# Substitutions in a minibinder against a DUF3828 protein

A lysine projects from a helix of the target, a DUF3828 domain-containing protein from Massilia, and an 83-residue minibinder gathers around it. Every structure and binding effect here is predicted by computation, and none is measured.

Target sequence: MSSIAAKRLTLIASIALSIAWSGTALAAKADNEAAVVAKLYKDFAWQAVASQADLFGDDLAHQGKAALEKYFAPALADLLVKDAVCQTRYQGICNLDFDLLFDSQDPRVTDLDVTTTSPGRVAVVYKDPIDEKKTQIDFVVARVSGSWKITDVVYRRPDKVSLRQVLSRKIP

Starting binder: MTTIRIKLTFEYDDDGNGLYASFEFDNYELDDDEAEALAELNAAAARLAAVDDDDDEARERAKQDMLEAARRFRDSGDSLYSR

Co-folded model of the target and the binder:
């Protein structure tokens, strides 16, 4: 029964240490590779419900640079803004002709998982509820200015195209 | 290796238009604001599912309430999407 006395001493020291550590942790949510990708989907998964756009405002691809930089590294955010400006100028599609979160023009989504598969790589897998087909999207992440940011998105199409490659094509 | 599961449930009509959304998070911590907004969203989705099939006005109202709760969940916490 010696653990009771140790618990009392540990409790006092743990409270002091927990306050300092908890305060730091509570000031910012857990900041890991998967968390930035999960937050992106929490904030923008609604865009799979296309008929509701006037309630939700702009989708992810049409966000301003400051909003995009909360998820994406500056170079990728710049490419997204460039494509959005192109779409406005020509009142139509430029390089991005699919939903970047779902690799689909008409996404149907269930059972979405976000998993760190290796250092700097996060996989998103979801299922179409109609035909049960699974889609995998691989996010490339890196620390930029102290936080994890998405630097590229890799789609599992036969040609293995990346979002940076799509957005860097010359405008036709 | 960290796994975060976000179980998204969308219901679609025969034309492929989304009807409602609900969310479940596993291994992803929501702050109190996010958790409250998520509970409200899931409650609104449950009310929509309980509306009588022959009451179109009640169903449309419940659908709009659920979609507004989904917008509030998106905007909850330290969300950078603030429109």
């Amino acid at each position: 029964m010696s653990s009771i006395a140790a618990k009392r001493l540990t409790l006092i020291a743990s409270i002091a240490l927990s306050i300092a550590w908890s305060g730091t942790a509570l000031a910012a949510k857990a900041d890991n590779e998967a968390a930035v990708v999960a937050k992106l989907y929490k904030d923008f998964a609604w865009q799979a419900v296309a008929s509701q756009a006037d309630l939700f405002g702009d989708d992810l691809a049409h966000q301003g640079k400051a909003a995009l930089e909360k998820y994406f590294a500056p170079a990728l955010a710049d490419l997204l803004v460039k494509d959005a400006v192109c779409q406005t100028r020509y009142q139509g599609i430029c390089n991005l002709d699919f939903d970047l979160l779902f690799d689909s023009q008409d996404p149907r989504v269930t059972d979405l998982d976000v998993t760190t598969t290796s250092p700097g790589r996060v996989a998103v897998v979801y299922k179409d509820p109609i035909d049960e087909k699974k889609t995998q999207i691989d996010f490339v992440v890196a620390r930029v200015s102290g936080s994890w940011k998405i630097t590229d998105v890799v789609y599992r199409r036969p040609d293995k195209v990346s979002l940076r490659q799509v957005l860097s094509r010359k405008i036709p | 290796m960290t796994t975060i599961r976000i179980k998204l449930t969308f219901e679609y009509d025969d034309d492929g238009n989304g009807l409602y959304a609900s969310f479940e998070f596993d291994n992803y911590e929501l702050d109190d604001d996010e958790a409250e907004a998520l509970a409200e969203l899931n409650a609104a989705a449950a009310r929509l599912a309980a509306v009588d099939d022959d009451d179109d006005e009640a169903r449309e109202r419940a659908k709009q309430d659920m979609l507004e709760a989904a917008r509030r969940f998106r905007d909850s916490g330290d969300s950078l999407y603030s429109r």

That lysine is the target's Lys42. Nearby, the binder's first strand pairs with the target's Thr110 to Val114. Each mutant is compared with the parent sequence, the best design so far. Substitutions are always in the binder.

## Tyr28Ser, Glu34Trp and Leu80Ser

Loop residues Tyr28 and Leu80 touch the target's Ala38 and its Lys70 and Tyr71, respectively, while helical Glu34 forms salt bridges with its Lys29 and Lys42. How does replacing all three fare?

The mutant ranks far worse, and no reliable pose emerges. Losing both charge pairing and packing is a plausible cause, though no substitution is isolated.

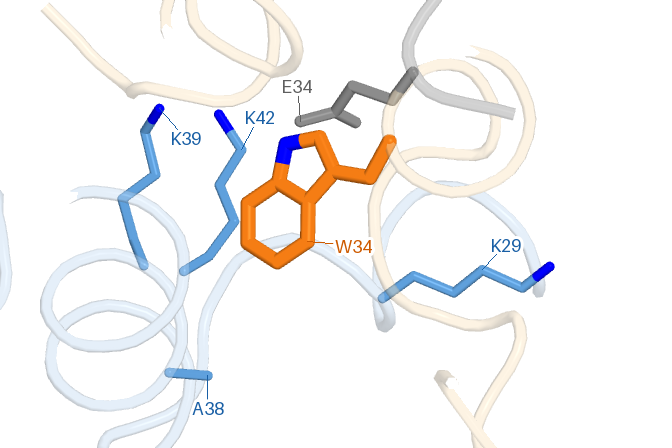
Glu34Trp near the target's Lys29 and Lys42, with the old side chain gray, the new one orange and target residues blue. Only one of the repeated predictions is pictured each time, with dashes for its possible hydrogen bonds; the text follows the consensus of the predictions, so the two can differ.

## Ile4Thr, Arg5Tyr and Tyr12Met

Along the first strand, Ile4 touches the target's Ala34 and Ala38, Arg5 pairs with its Asp113, and Tyr12 meets its Arg108 and Val109. What follows from changing them?

The ranking hardly moves, so the parent sequence stays. In a shifted pose, Thr4 and Tyr5 only graze the target and Met12 loses contact. These losses leave the tie unexplained.

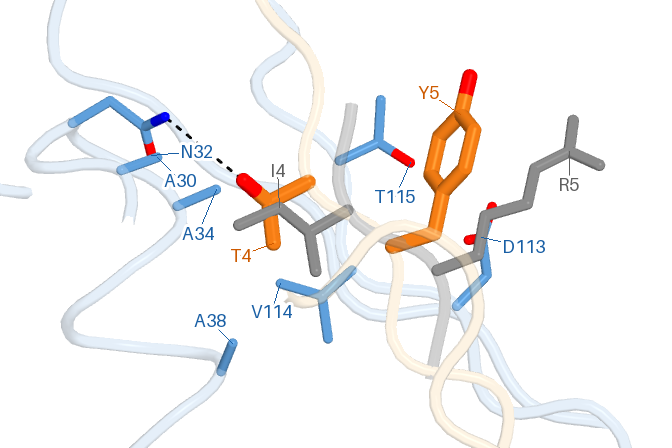
Ile4Thr and Arg5Tyr near the target's Ala34, Ala38 and Asp113.

## Asp26Glu and Ala70Lys

Asp26, on the second strand, has no steady partner, and Ala70, on the second helix, touches the target's Phe56. What do longer side chains do?

Predicted affinity rises, and this becomes the parent sequence. The pose shifts, with the binder's Lys70 lying against the target's Trp46 and forming a salt bridge with its Asp58. Lysine's hydrocarbon stem and charged tip probably suit this pair, although Glu26, still without contact, may contribute.

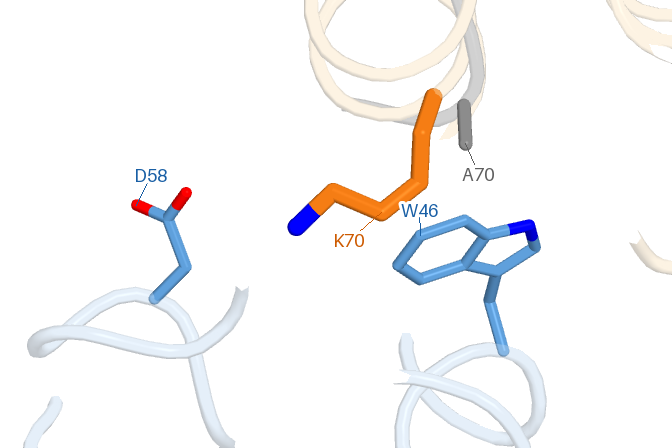
Ala70Lys beside the target's Trp46 and Asp58.

## Phe10Tyr, Phe73Leu and Tyr81Phe

Strand residue Phe10 touches the target's Val49 and Val109, helical Phe73 meets its Lys42, and Tyr81 in the tail now lacks a steady partner. Do these exchanges matter?

The mutant ranks about level and is set aside. Although the pose shifts, Tyr10 and Leu73 keep the same partners and Phe81 finds none, suggesting tolerated swaps.

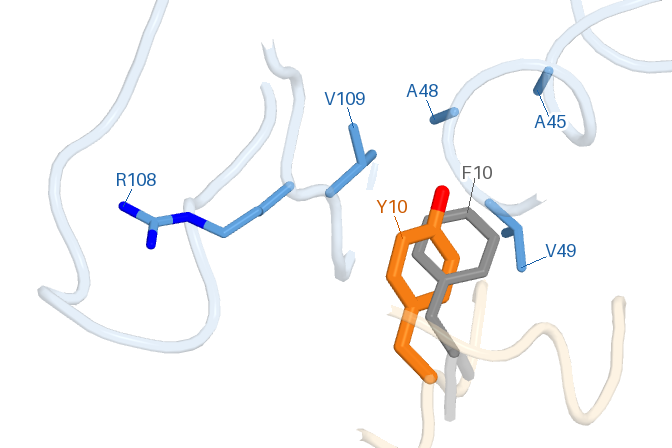
Phe10Tyr by the target's Val49 and Val109.

## Phe10Tyr, Glu29Pro and Tyr81Phe

Phe10 again starts on the two valines and Tyr81 unpartnered, while loop residue Glu29 brushes the target's Lys29. How does this combination compare?

It ranks better, and all three substitutions are kept. Tyr10 holds the valines, Pro29 contacts the target's Ala27 and Lys29, and Phe81 settles on its Ala35, Val36 and Lys39. Proline may steady the loop, but this mutant also differs from the previous one in retaining Phe73.

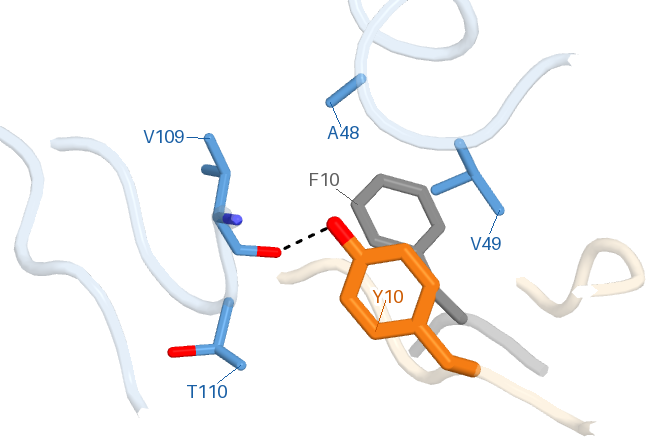
Phe10Tyr with the target's Ala48, Val49 and Val109.

## Tyr12Lys, Glu24Phe and Phe25Tyr

Tyr12 now makes no steady contact, while on the second strand Glu24 touches the target's Trp21 and Phe25 its Lys42. What is the effect?

Predicted affinity falls, and the mutant is dropped. Lys12 and Phe24 have no partners, and Tyr25 adds a hydrogen bond to the Lys42 backbone. Losing the Trp21 contact may outweigh that bond.

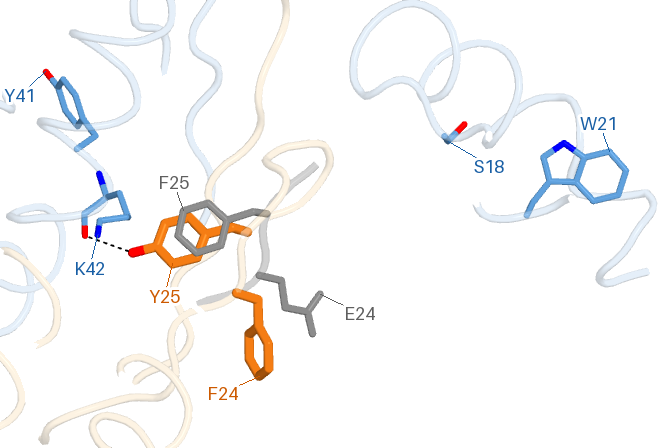
Phe25Tyr and Glu24Phe near the target's Lys42 and Trp21.

## Glu11Arg and Glu34Asp

Strand residue Glu11 has no steady partner, and Glu34 currently pairs with the target's Lys29. What comes of reversing one charge and shortening the other side chain?

This pair ranks worse and is discarded. Asp34 pairs with Lys42 instead, the pose shifts, and the binder's Tyr28 and Pro29 lose contacts with the target's Lys29 and Ala27. Glutamate's reach may matter, though Arg11 could act indirectly.

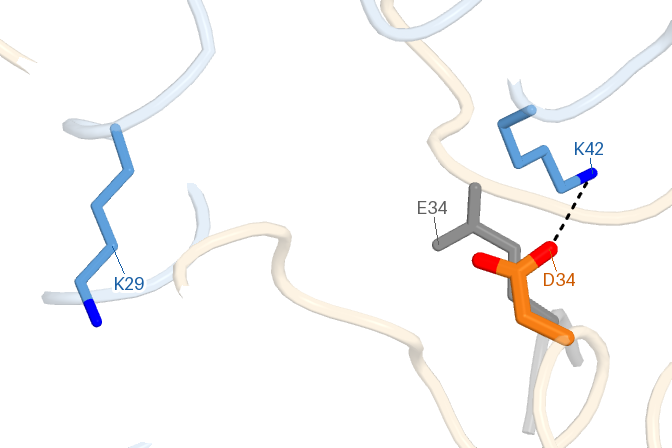
Glu34Asp with the target's Lys29 and Lys42.

## Ile4Thr, Leu30Val and Lys70Met

Ile4 touches the target's Ala38, loop residue Leu30 grazes its Ala25 and Lys29, and the binder's Lys70 rests on its Trp46. Where does this mutant land?

It ranks worse, leaving the parent sequence unchanged. Thr4 keeps its contacts, Val30 skims Lys29, and Met70 reaches the target's Trp46, Val49 and Phe56. The shifted pose costs the binder's Tyr28 and Pro29 some packing, which may offset methionine's gains.

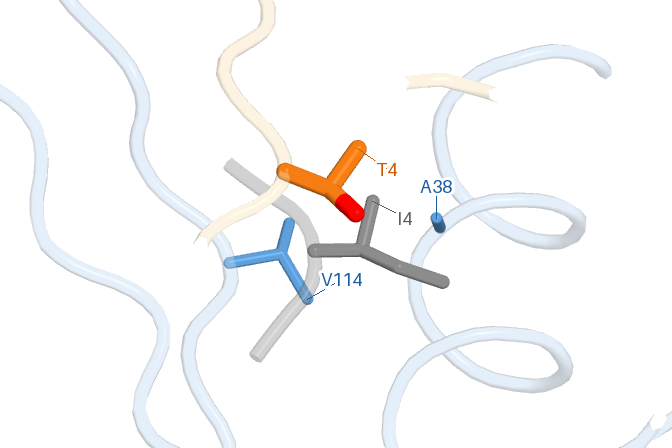
Ile4Thr beside the target's Ala38 and Val114.

## Leu19Val, Leu38Pro and Arg83Asn

Strand residue Leu19 brushes the target's Val49, terminal Arg83 brushes its Ser147, and Leu38 in the first helix has no steady partner. What do these peripheral substitutions do?

Predicted affinity falls, so none is kept. Val19 and Asn83 remain marginal and Pro38 makes no contact, yet the pose shifts. Proline lacks the backbone hydrogen a helix needs and may distort the fold.

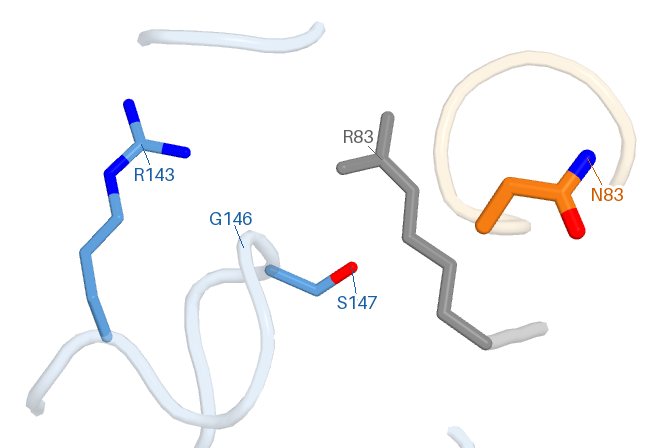
Arg83Asn near the target's Gly146 and Ser147.

## Leu8Phe, Ala50Leu and Asp78Asn

Strand residue Leu8 touches the target's Ala45 and bonds to its Thr110 backbone, helical Ala50 is unpartnered, and Asp78 in the tail pairs with the target's Lys39 and Lys70. How does the ranking respond?

It holds about steady, as does the parent sequence. Phe8 spreads onto the target's Val49 and Val109 but loses the backbone bond, and Leu50 has no partner. Asn78 gives up its salt bridges but hydrogen bonds to Lys39 and removes a like charge near the target's Asp43. These effects may cancel.

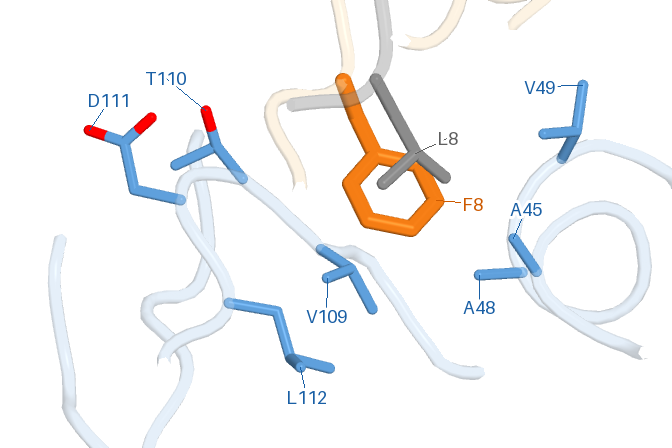
Leu8Phe among the target's Ala45, Val49, Val109 and Thr110.

## Leu48Tyr and Phe73Leu

Leu48, in the first helix, has no steady partner, and Phe73 contacts the target's Lys42. Does moving the aromatic bulk matter?

Predicted affinity is essentially unchanged, and neither is adopted. Tyr48 makes no contact, while Leu73 preserves both the packing and the backbone hydrogen bond, which apparently need no ring.

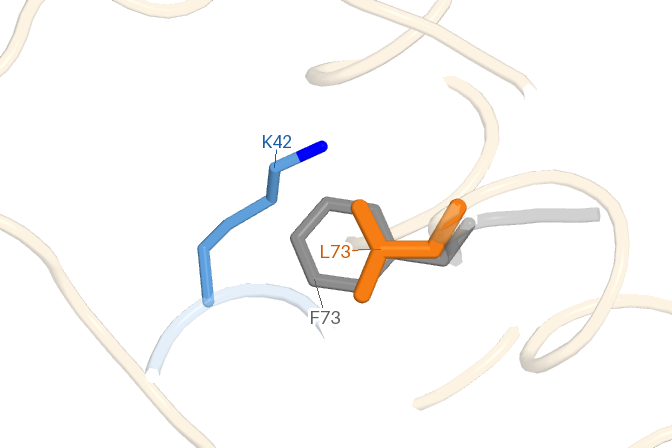
Phe73Leu against the target's Lys42.

## Arg5Asn, Tyr10Met and Arg71Glu

Arg5 and helical Arg71 pair with the target's Asp113 and Asp58, respectively, and Tyr10 covers its two valines. What happens when all three change?

The mutant ties roughly with the parent sequence, which stays. The pose shifts, both salt bridges vanish, and Glu71 sits near a like charge. Met10 adds the target's Ala48 to the valines, so new packing may compensate.

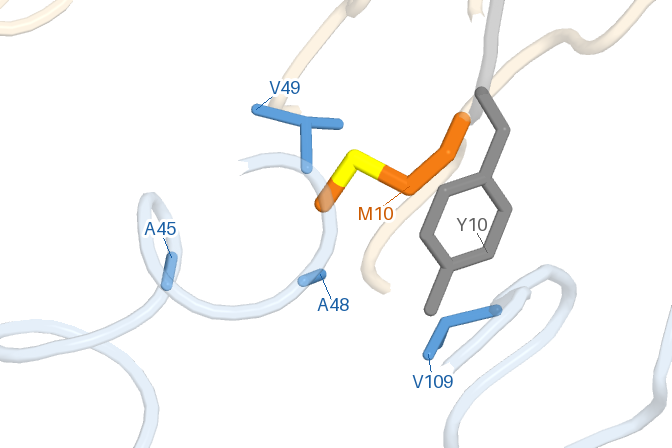
Tyr10Met by the target's Ala48, Val49 and Val109.

## Ala21Leu, Phe23Met and Leu48Tyr

On the second strand, Phe23 touches the target's Ala45 and Trp46, while Ala21, like helical Leu48, has no steady partner. What does this set do?

It ranks better and becomes the parent sequence. Met23 merely skims the target's Lys42, and Leu21 and Tyr48 make no contact. Elsewhere, the binder's Glu34, Lys63 and Arg74 gain contacts with the target's Lys42, Asp54 and Lys39, respectively. Repacking within the binder may be responsible, since the new side chains' own contacts explain little.

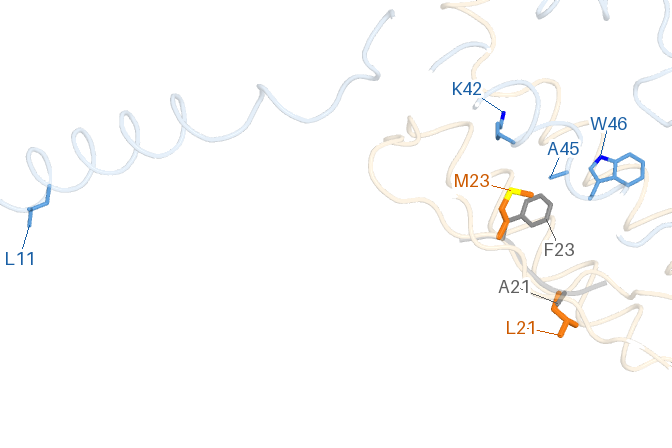
Phe23Met and Ala21Leu near the target's Lys42, Ala45 and Trp46.

## Tyr10Trp and Pro29Asp

Tyr10 lies on the target's two valines, and Pro29 on its Ala27 and Lys29. How do a larger ring and an acidic loop residue fare?

Predicted affinity falls, and the parent sequence stands. Trp10 keeps both valines, whereas Asp29 retains only the backbone hydrogen bond to Lys29. Lost proline packing is a likely cause, though tryptophan's bulk cannot be excluded.

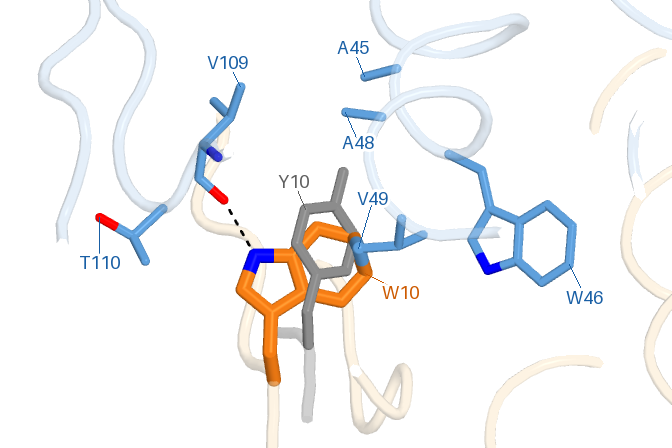
Tyr10Trp near the target's Val49 and Val109.

## Arg71Lys and Leu80Met

Arg71 pairs with the target's Asp58, and Leu80 now touches its Asp31. Do conservative substitutions register?

The ranking is about the same, and neither is kept. Lys71 barely reaches Asp58, while Met80 adds the target's Lys29, perhaps an even trade.

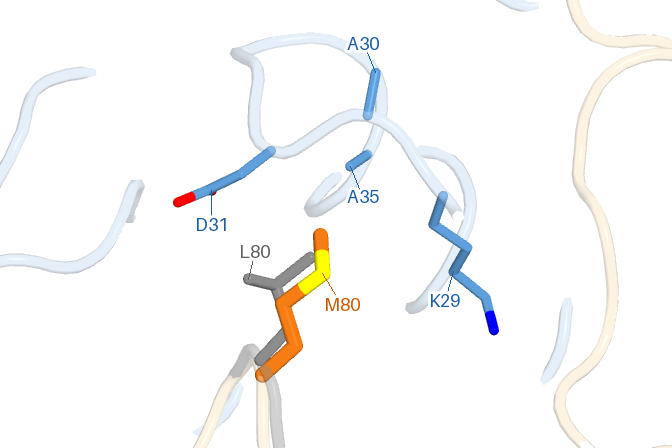
Leu80Met beside the target's Lys29 and Asp31.

## What this target wants

The best design carries Phe10Tyr, Ala21Leu, Phe23Met, Asp26Glu, Glu29Pro, Leu48Tyr, Ala70Lys and Tyr81Phe. It ranks far better than the start, with a confidently predicted interface.

Final binder: MTTIRIKLTYEYDDDGNGLYLSMEFENYPLDDDEAEALAELNAAAARYAAVDDDDDEARERAKQDMLEAKRRFRDSGDSLFSR

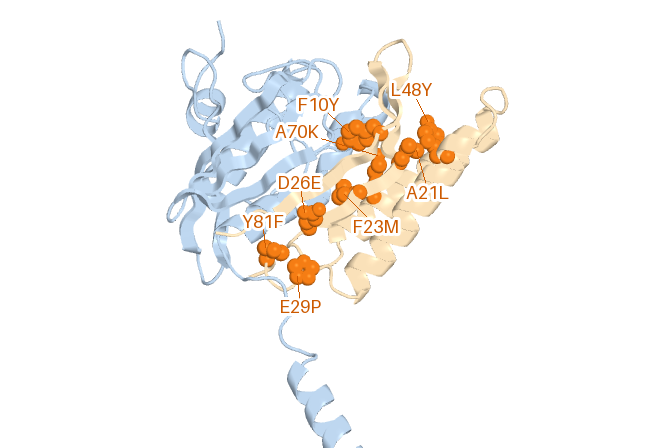
The final complex, with the target pale blue, the binder pale orange and substituted side chains as orange spheres.

The predictions favor a strand whose binder positions 4, 6 and 8 pair with the target's backbone and offer hydrophobic side chains, followed by a bulky residue at 10 over its Val49 and Val109. They favor surrounding the target's Lys42 with the binder's Phe25, Tyr28, Glu34, Ser76 and either phenylalanine or leucine at 73.

Further out, they favor the binder's Pro29 against the target's Ala27 and Lys29, its Lys70 on the target's Trp46, and its Phe81 on the target's Ala35 and Val36. The salt bridges from binder positions 5, 71 and 78 appear negotiable.

Because substitutions come in groups, the warnings are tentative. The predictions disfavor proline within the first helix, shortening Glu34 or removing its charge, and changes that loosen the binder's Tyr28 and Pro29 from the target.